The starting design was a nanobody directed against Xenoxin-2 from Xenopus laevis.

Target sequence: LKCVNLQANGIKMTQECAKEDNKCLTLRSLKKTLKFCASDRICKTMKIMSLPGEKITCCEGNMCNA

Starting nanobody: EVQLQESGGGLVQAGGSLRLSCAASGRTSYILSMGWFRQAPGKEREFVAEILRNKPVTYYADSVKGRFTISRDNAKNTVYLQMNSLKPEDTAVYYCAALSRLLNIEEYWGQGTQVTVSS

Structure prediction before any mutation:
């Protein structure tokens, strides 16, 4: 699986995901957007632990968080 | 940065109990969750249990449900794994892990503690 990796400093690249990561994640807030490879567990944890004003989306498929 | 130190591993007979501890230090206020994974020789690392910070939410692998309990002491930044009714197939190196949110989302890992269950 390949995902966009977007870091807090704005650096953007294509990331080949680790074996356990089956999703591409986007975290969007007023201050920043992050994108990275994620497992089902990480997706669930991030959604439950989201801060006010954060939106977490997880998708399947190569580069689906582009 | 977060540092994790496991303790409590050892040798125990089947049917016995063991309690693992994992103390977190460093930038612990950014931790979202802590948990345990294990890896037996020649096998892939597998999820065991996770507890979320400041929420009454825990997760367990099916293979340990009803036998293992994860808990947290917030004052000590420590999580515990109570392992009951241990079986030889629970033999593995147990790793503590933490998910952190500072600038990015990052995972931190301990060095592992050996648990050996004899029949």
């Amino acid at each position: 699986l390949k995902c966009v990796n977007l870091q807090a400093n704005g650096i953007k690249m294509t990331q080949e995901c680790a074996k356990e990561d089956n999703k591409c994640l986007t975290l969007r807030s007023l201050k920043k957007t992050l994108k990275f490879c994620a497992s089902d567990r990480i997706c669930k944890t991030m959604k439950i632990m989201s801060l006010p004003g954060e939106k977490i989306t997880c998708c399947e498929g190569n580069m689906c968080n582009a | 940065e977060v540092q994790l130190q496991e303790s409590g591993g050892g040798l125990v007979q089947a049917g016995g109990s063991l309690r693992l501890s994992c103390a977190a230090s460093g930038r612990t206020s950014y931790i979202l969750s802590m948990g345990w994974f294990r890896q037996a020789p020649g096998k892939e690392r597998e999820f065991v249990a996770e507890i979320l910070r400041n929420k009454p939410v825990t997760y367990y692998a099916d293979s340990v449900k009803g036998r293992f309990t994860i808990s947290r002491d917030n004052a000590k930044n420590t999580v515990y794994l109570q392992m009951n009714s241990l079986k030889p197939e629970d033999t593995a190196v147990y790793y503590c892990a933490a998910l952190s949110r500072l600038l990015n989302i990052e995972e931190y890992w301990g060095q592992g503690t050996q648990v050996t269950v004899s029949s």

Residues are numbered sequentially along each chain, without an antibody numbering scheme. All structures and binding effects described here were computed, and none was observed in an experiment.

The nanobody sat against the target's helical stretch from Arg41 to Met49. Its framework residues Phe37 and Phe47 packed on target Arg41, which also formed salt bridges with binder Glu50 and Glu107. Leu32 in CDR1 and Leu52 and Lys55 in CDR2 covered the helix farther along, while CDR3 reached across to the neighbouring strands and loops. Each variant was made from, and compared with, the best design so far, called the parent.

Leu52Tyr/Lys55Gly/Arg101Ser was predicted to bind far more loosely than the parent. Binder Leu52 and Lys55 had packed on target Ile48 and Met49, and Arg101 in CDR3 had formed a salt bridge with target Glu54. The variant had no reliable pose. Removing two long side chains may have cost packing and charge pairing, but the three mutations could not be separated.

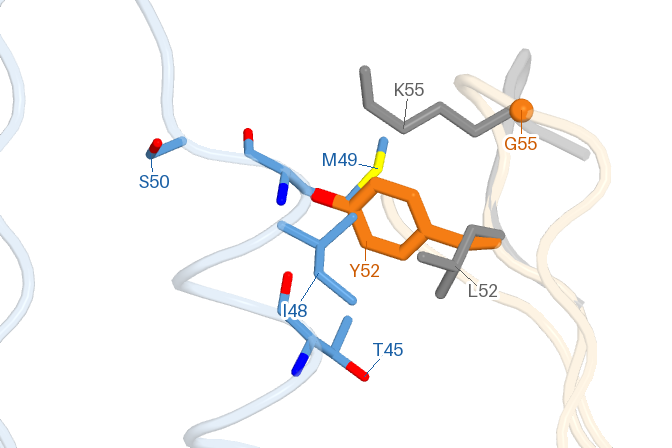
Leu52Tyr and Lys55Gly overlaid on the parent's pose near target Thr45, Ile48 and Met49, with old side chains gray, new ones orange and target residues blue. The close-ups each come from a single predicted structure, whose polar contacts are dashed; only those that persist from model to model count as bonds in the text.

For Arg101Leu/Leu103Pro/Ile105Val, all in CDR3, the computed binding outlook was strongly negative. The model could not place this variant with confidence. Leucine could not replace the salt bridge to target Glu54, and proline may have distorted the backbone that had hydrogen-bonded to target Lys32. Valine also trimmed the side chain that had rested on target Phe36 and Met46.

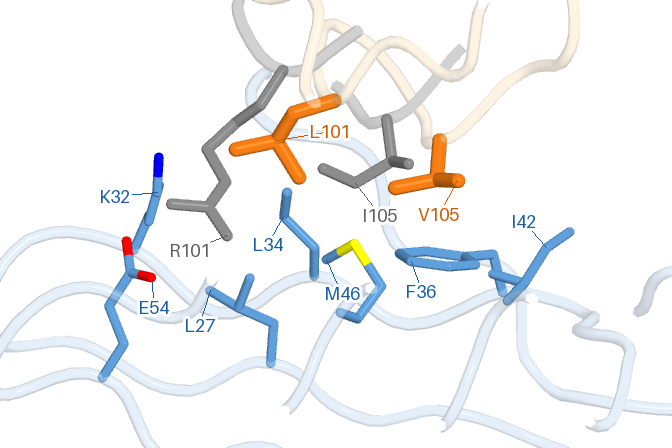
Arg101Leu and Ile105Val near target Phe36, Met46 and Glu54.

By the model's reckoning, Glu50Leu/Leu102Ile was a much weaker binder than the parent. Binder Glu50 had paired with target Arg41 and hydrogen-bonded to Thr45, whereas Leu102 had only grazed target Lys32. No dependable pose emerged, plausibly because leucine offered those two polar helix residues no partner, although the mutation at 102 may have contributed.

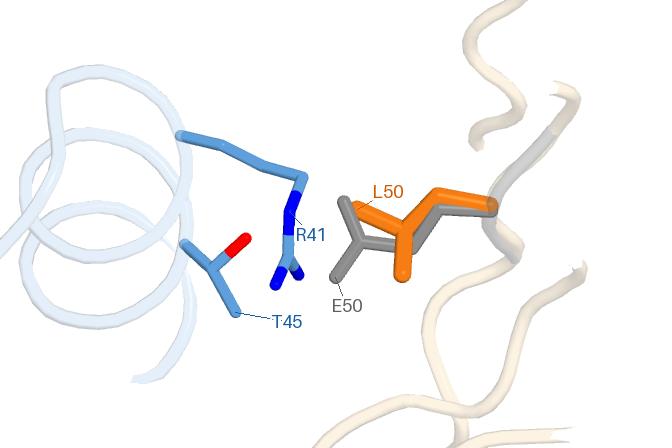
Glu50Leu overlaid on the parent's pose beside target Arg41 and Thr45.

The model suggested that Ser33Arg, in CDR1, severely hindered recognition of the target. The small serine had made only glancing contact with target Thr45, and the variant's placement was uncertain. Arginine probably crowded the helix and brought a positive charge close to target Arg41. A residue with little contact can still have little room to grow.

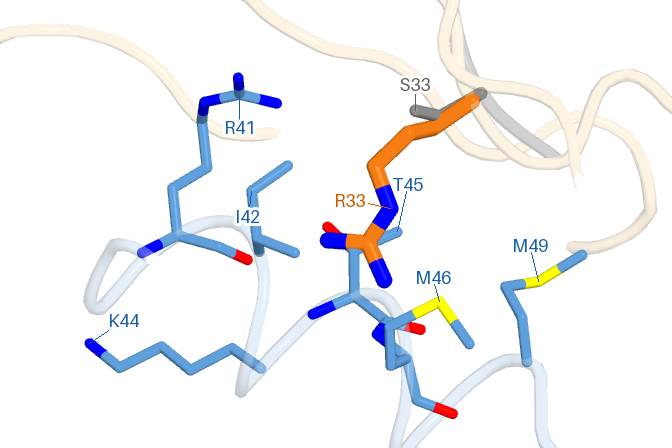
Ser33Arg overlaid on the parent's pose near target Arg41, Lys44 and Thr45.

Asn104Gly gave a predicted loss of affinity. This CDR3 asparagine had hydrogen-bonded to the backbone of target Ala8. No trustworthy pose was found with glycine, which has no side chain to make such a bond and may also have loosened the loop.

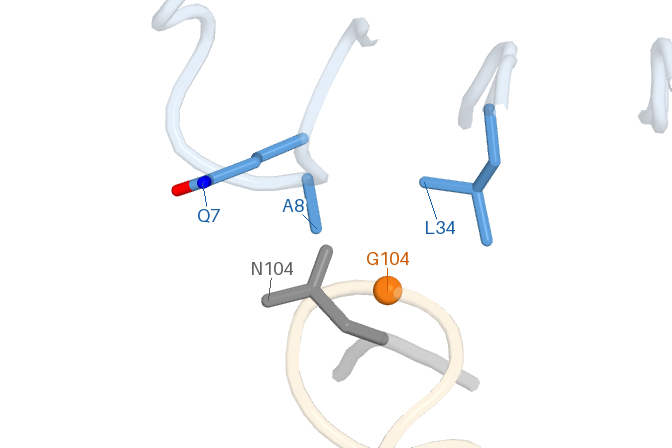
Asn104Gly beside target Gln7, Ala8 and Leu34.

Leu52Lys/Arg101Met/Leu103Arg was expected to bind much more loosely. Its pose was unresolved, so the explanation rested on the parent's contacts. Lysine put a charge where leucine had met target Ile48 and Met49, methionine gave up the pairing with Glu54, and arginine added positive charge near target Lys32. Any of these could have hurt.

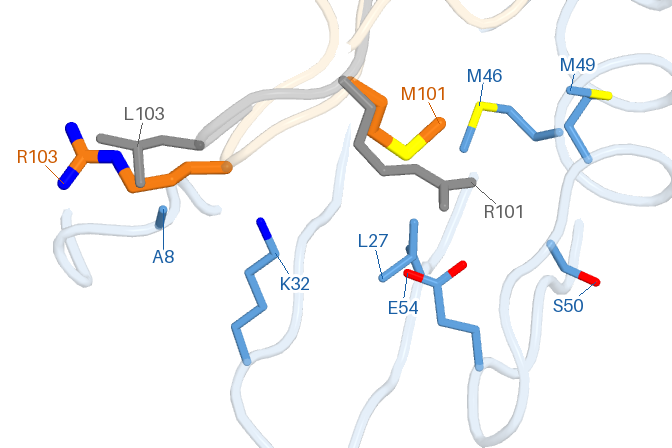
Arg101Met and Leu103Arg overlaid on the parent's pose near target Lys32, Met46 and Glu54.

The predicted outlook for Leu32Met/Leu52Phe/Leu103Gln was neutral, and the parent was retained. Binder Met32 still packed on target Met46 and Met49, Phe52 still covered Thr45, Ile48 and Met49, and Gln103 kept the backbone hydrogen bond to Lys32. Binder Glu50 lost its packing on Arg41. The helix apparently accepted other nonpolar side chains, and a bond made through the backbone could survive a side-chain swap.

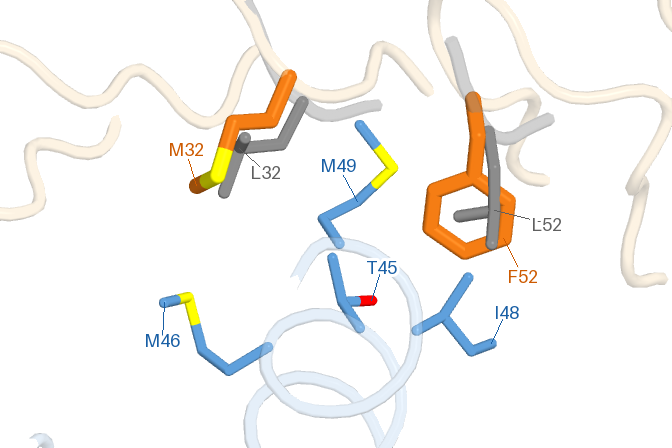
Leu52Phe and Leu32Met against target Thr45, Met46, Ile48 and Met49.

The model rated Ile105Trp a weaker binder than the parent. Isoleucine had nestled against target Phe36 and Met46, and the tryptophan variant could not be positioned reliably. Both side chains are hydrophobic, so the likely difficulty was the size of the indole ring.

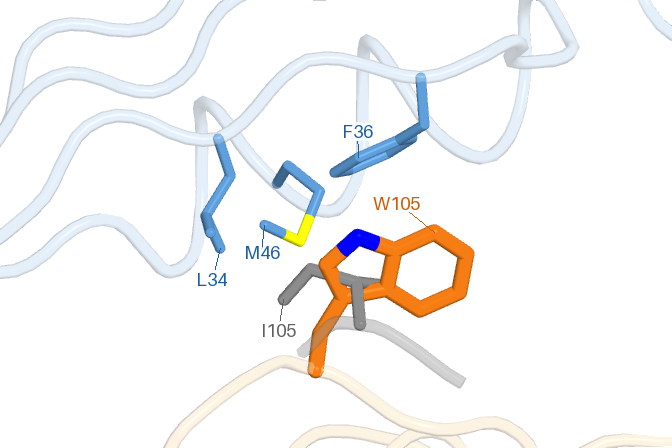
Ile105Trp near target Leu34, Phe36 and Met46.

Arg101Phe was predicted to impair recognition greatly. Arginine had both packed on target Leu51 and paired with Glu54, and without it the pose was again uncertain. A ring can pack, but it cannot supply a flexible reach ending in a positive charge. This single mutation suggested that losing Arg101 had also burdened the earlier combinations that replaced it.

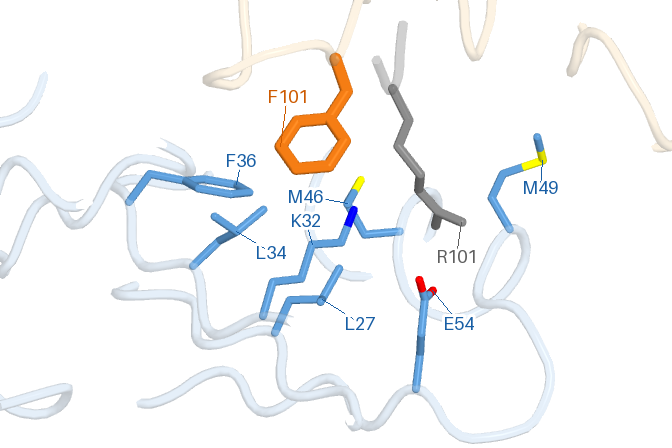
Arg101Phe near target Leu27, Met46, Met49 and Glu54.

Asn104Tyr lowered the computed affinity. No convincing pose was obtained, and tyrosine's hydroxyl probably lay too far out to reproduce the hydrogen bond to target Ala8. With glycine also disfavored, the site seemed to suit a short polar side chain.

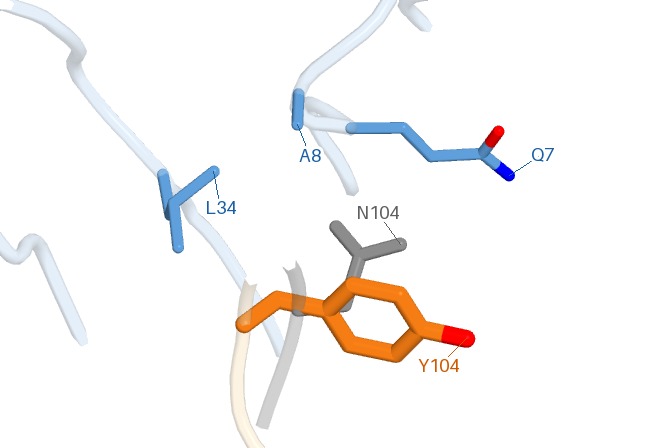
Asn104Tyr beside target Gln7, Ala8 and Leu34.

Leu103Trp/Ile105Leu was modelled as binding more loosely than the parent. The variant lacked a well-defined pose. Tryptophan added bulk at the backbone contact with target Lys32, while leucine moved the branch point of the side chain facing Phe36 and Met46. Either might have disturbed the fit of CDR3.

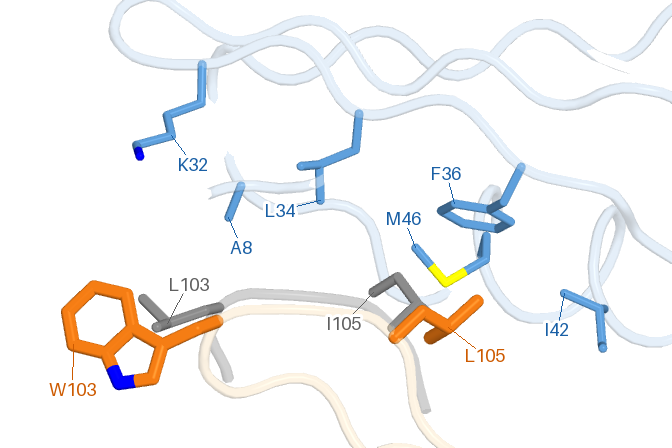
Ile105Leu and Leu103Trp near target Lys32, Phe36 and Met46.

For Ser33Asn/Leu99Val/Glu107Leu, the modelled outlook was very poor. Binder Leu99 had packed on target Ile42 and Thr45, and Glu107 had paired with Arg41. The variant shortened the first, removed the charge of the second and enlarged residue 33. With no credible pose, the blame could not be divided.

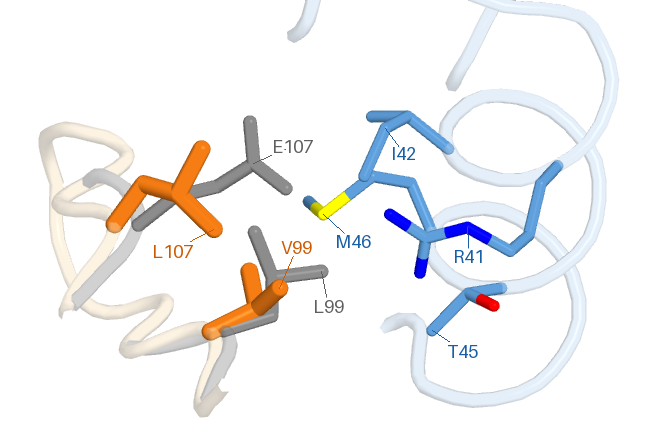
Glu107Leu and Leu99Val overlaid on the parent's pose near target Arg41, Ile42 and Thr45.

By the model's estimate, Leu32Ile/Leu103Glu was a stronger binder, and it became the parent. Binder Ile32 kept its packing on target Met49 but lost that on Met46, and Glu103 preserved the backbone hydrogen bond to Lys32. These contacts did not explain the gain. An acid near that lysine may have been favorable, though no salt bridge appeared and neither mutation was tried alone.

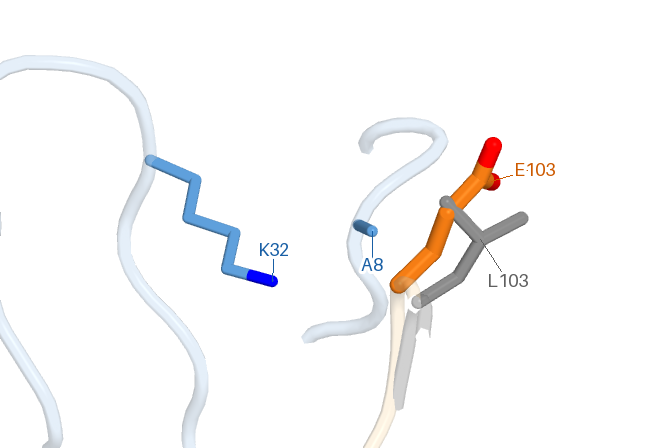
Leu103Glu beside target Ala8 and Lys32.

The model indicated that Tyr59Trp/Glu103Asp/Ile105Val enhanced recognition, and all three mutations were carried forward. In CDR2, Tyr59 had packed only on target Lys44, whereas tryptophan spread over Arg41, Lys44, Thr45 and Ile48. Asp103 and Val105 kept their predecessors' contacts, while binder Arg101 lost a hydrogen bond to the backbone of target Met49. The broader ring was a plausible source of the gain, though its effect was not isolated. Valine's fit here also suggested that it had not been the main problem in Arg101Leu/Leu103Pro/Ile105Val.

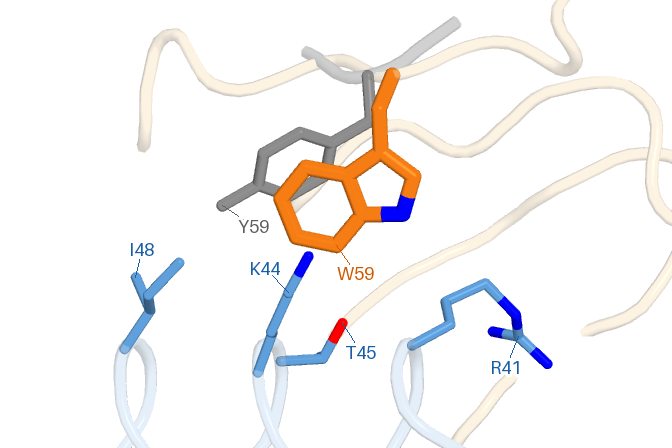
Tyr59Trp against target Arg41, Lys44, Thr45 and Ile48.

Glu50Asn brought a predicted gain in affinity and joined the parent. Asparagine gave up the salt bridge but hydrogen-bonded to both target Arg41 and Thr45, and still packed on Arg41. Elsewhere, binder Ile32 gained packing on Thr45, and binder Arg45 paired with target Glu20. Binder Lys55 traded packing on Ile48 for a hydrogen bond to its backbone, and Glu44 lost packing on target Lys19. Position 50 evidently did not need a charge, and a shorter, neutral amide may have let the interface settle more comfortably.

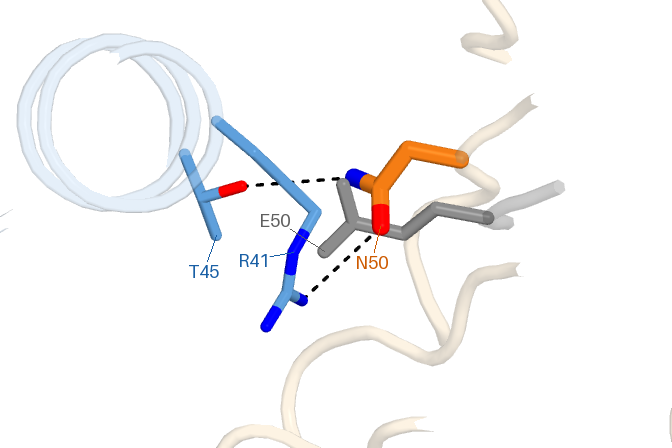
Glu50Asn beside target Arg41 and Thr45.

Leu52Asp/Asn104Ile was predicted to bind far more loosely than this new parent. No secure pose was found. Aspartate placed a charge against the nonpolar target residues Ile48 and Met49, and isoleucine offered no side-chain hydrogen bond to Ala8. Each site had probably received the kind of chemistry that suited the other.

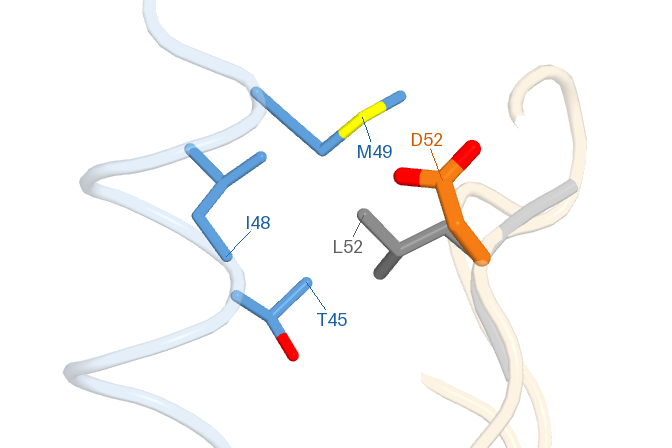
Leu52Asp overlaid on the parent's pose near target Thr45, Ile48 and Met49.

The computed outlook for Asn50Phe was negative. Phenylalanine still packed on target Arg41 but lost the hydrogen bonds to both Arg41 and Thr45. Binder Trp59 also lost its packing on Arg41, although Lys55 regained packing on Ile48. As with the earlier leucine, nonpolar bulk seemed a poor substitute for hydrogen bonding here.

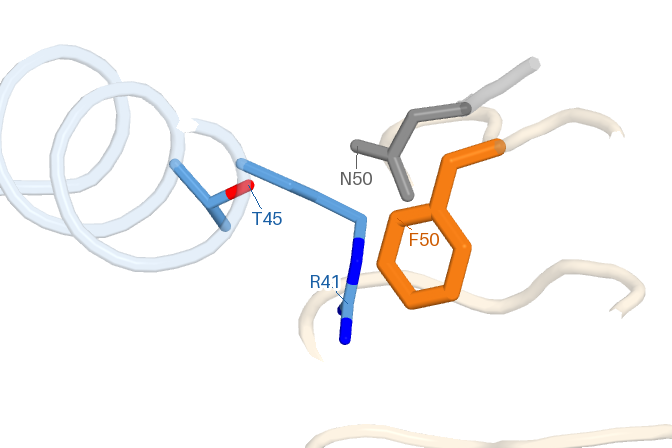
Asn50Phe beside target Arg41 and Thr45.

The model judged Asp103Trp/Asn104Phe a much weaker binder. Trp103 lost the backbone hydrogen bond and merely brushed target Lys32 and Leu34. Phe104 lost the bond to Ala8 and made no lasting contact. Two large rings had apparently unseated this polar part of CDR3 without supplying useful packing.

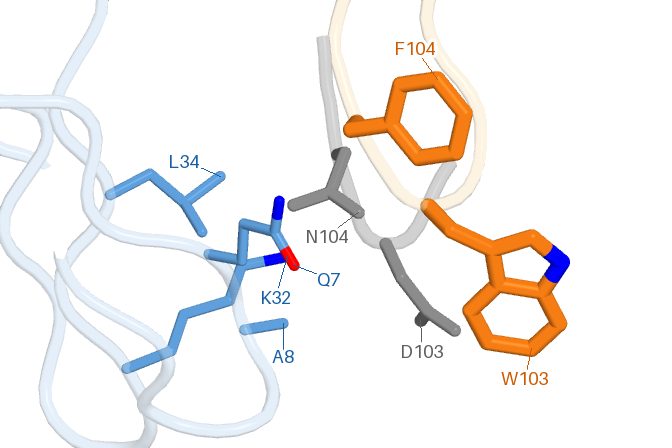
Asp103Trp and Asn104Phe near target Gln7, Ala8, Lys32 and Leu34.

The best design overall was therefore Leu32Ile/Glu50Asn/Tyr59Trp/Leu103Asp/Ile105Val, relative to the start. It was predicted to bind far better than the starting nanobody, with a confidently modelled interface.

Final nanobody: EVQLQESGGGLVQAGGSLRLSCAASGRTSYIISMGWFRQAPGKEREFVANILRNKPVTWYADSVKGRFTISRDNAKNTVYLQMNSLKPEDTAVYYCAALSRLDNVEEYWGQGTQVTVSS

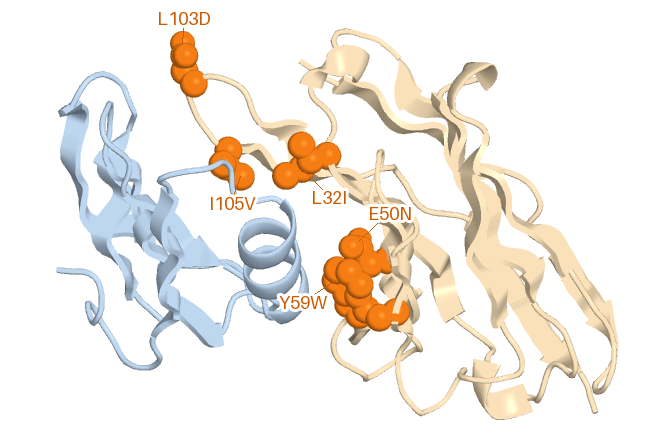
The final complex, with the target pale blue, the binder pale orange and side chains that differ from the start as orange spheres.

Taken together, the predictions favored a binder that surrounded target Arg41 and Thr45 with both packing and polar partners. Phe37, Phe47, Trp59 and Leu99 supplied the packing. Asn50 hydrogen-bonded to both residues, while Arg41 also received a hydrogen bond from the small Ser33 and a salt bridge from Glu107. The nonpolar surface formed by target Phe36, Met46, Ile48 and Met49 suited hydrophobic residues at binder positions 32 and 52 and a compact, branched one at 105. In CDR3, the predictions favored Arg101 for target Glu54, Asn104 for the Ala8 backbone, and an undisturbed backbone at 102 and 103 for Lys32, with an acid at 103 present in every improved design.

They argued against replacing Arg101 or Asn104, putting arginine at 33, or placing a nonpolar side chain at 50 or large rings at 103 to 105. Charges at 52 and proline at 103 also looked unfavorable, though these were seen only alongside other mutations.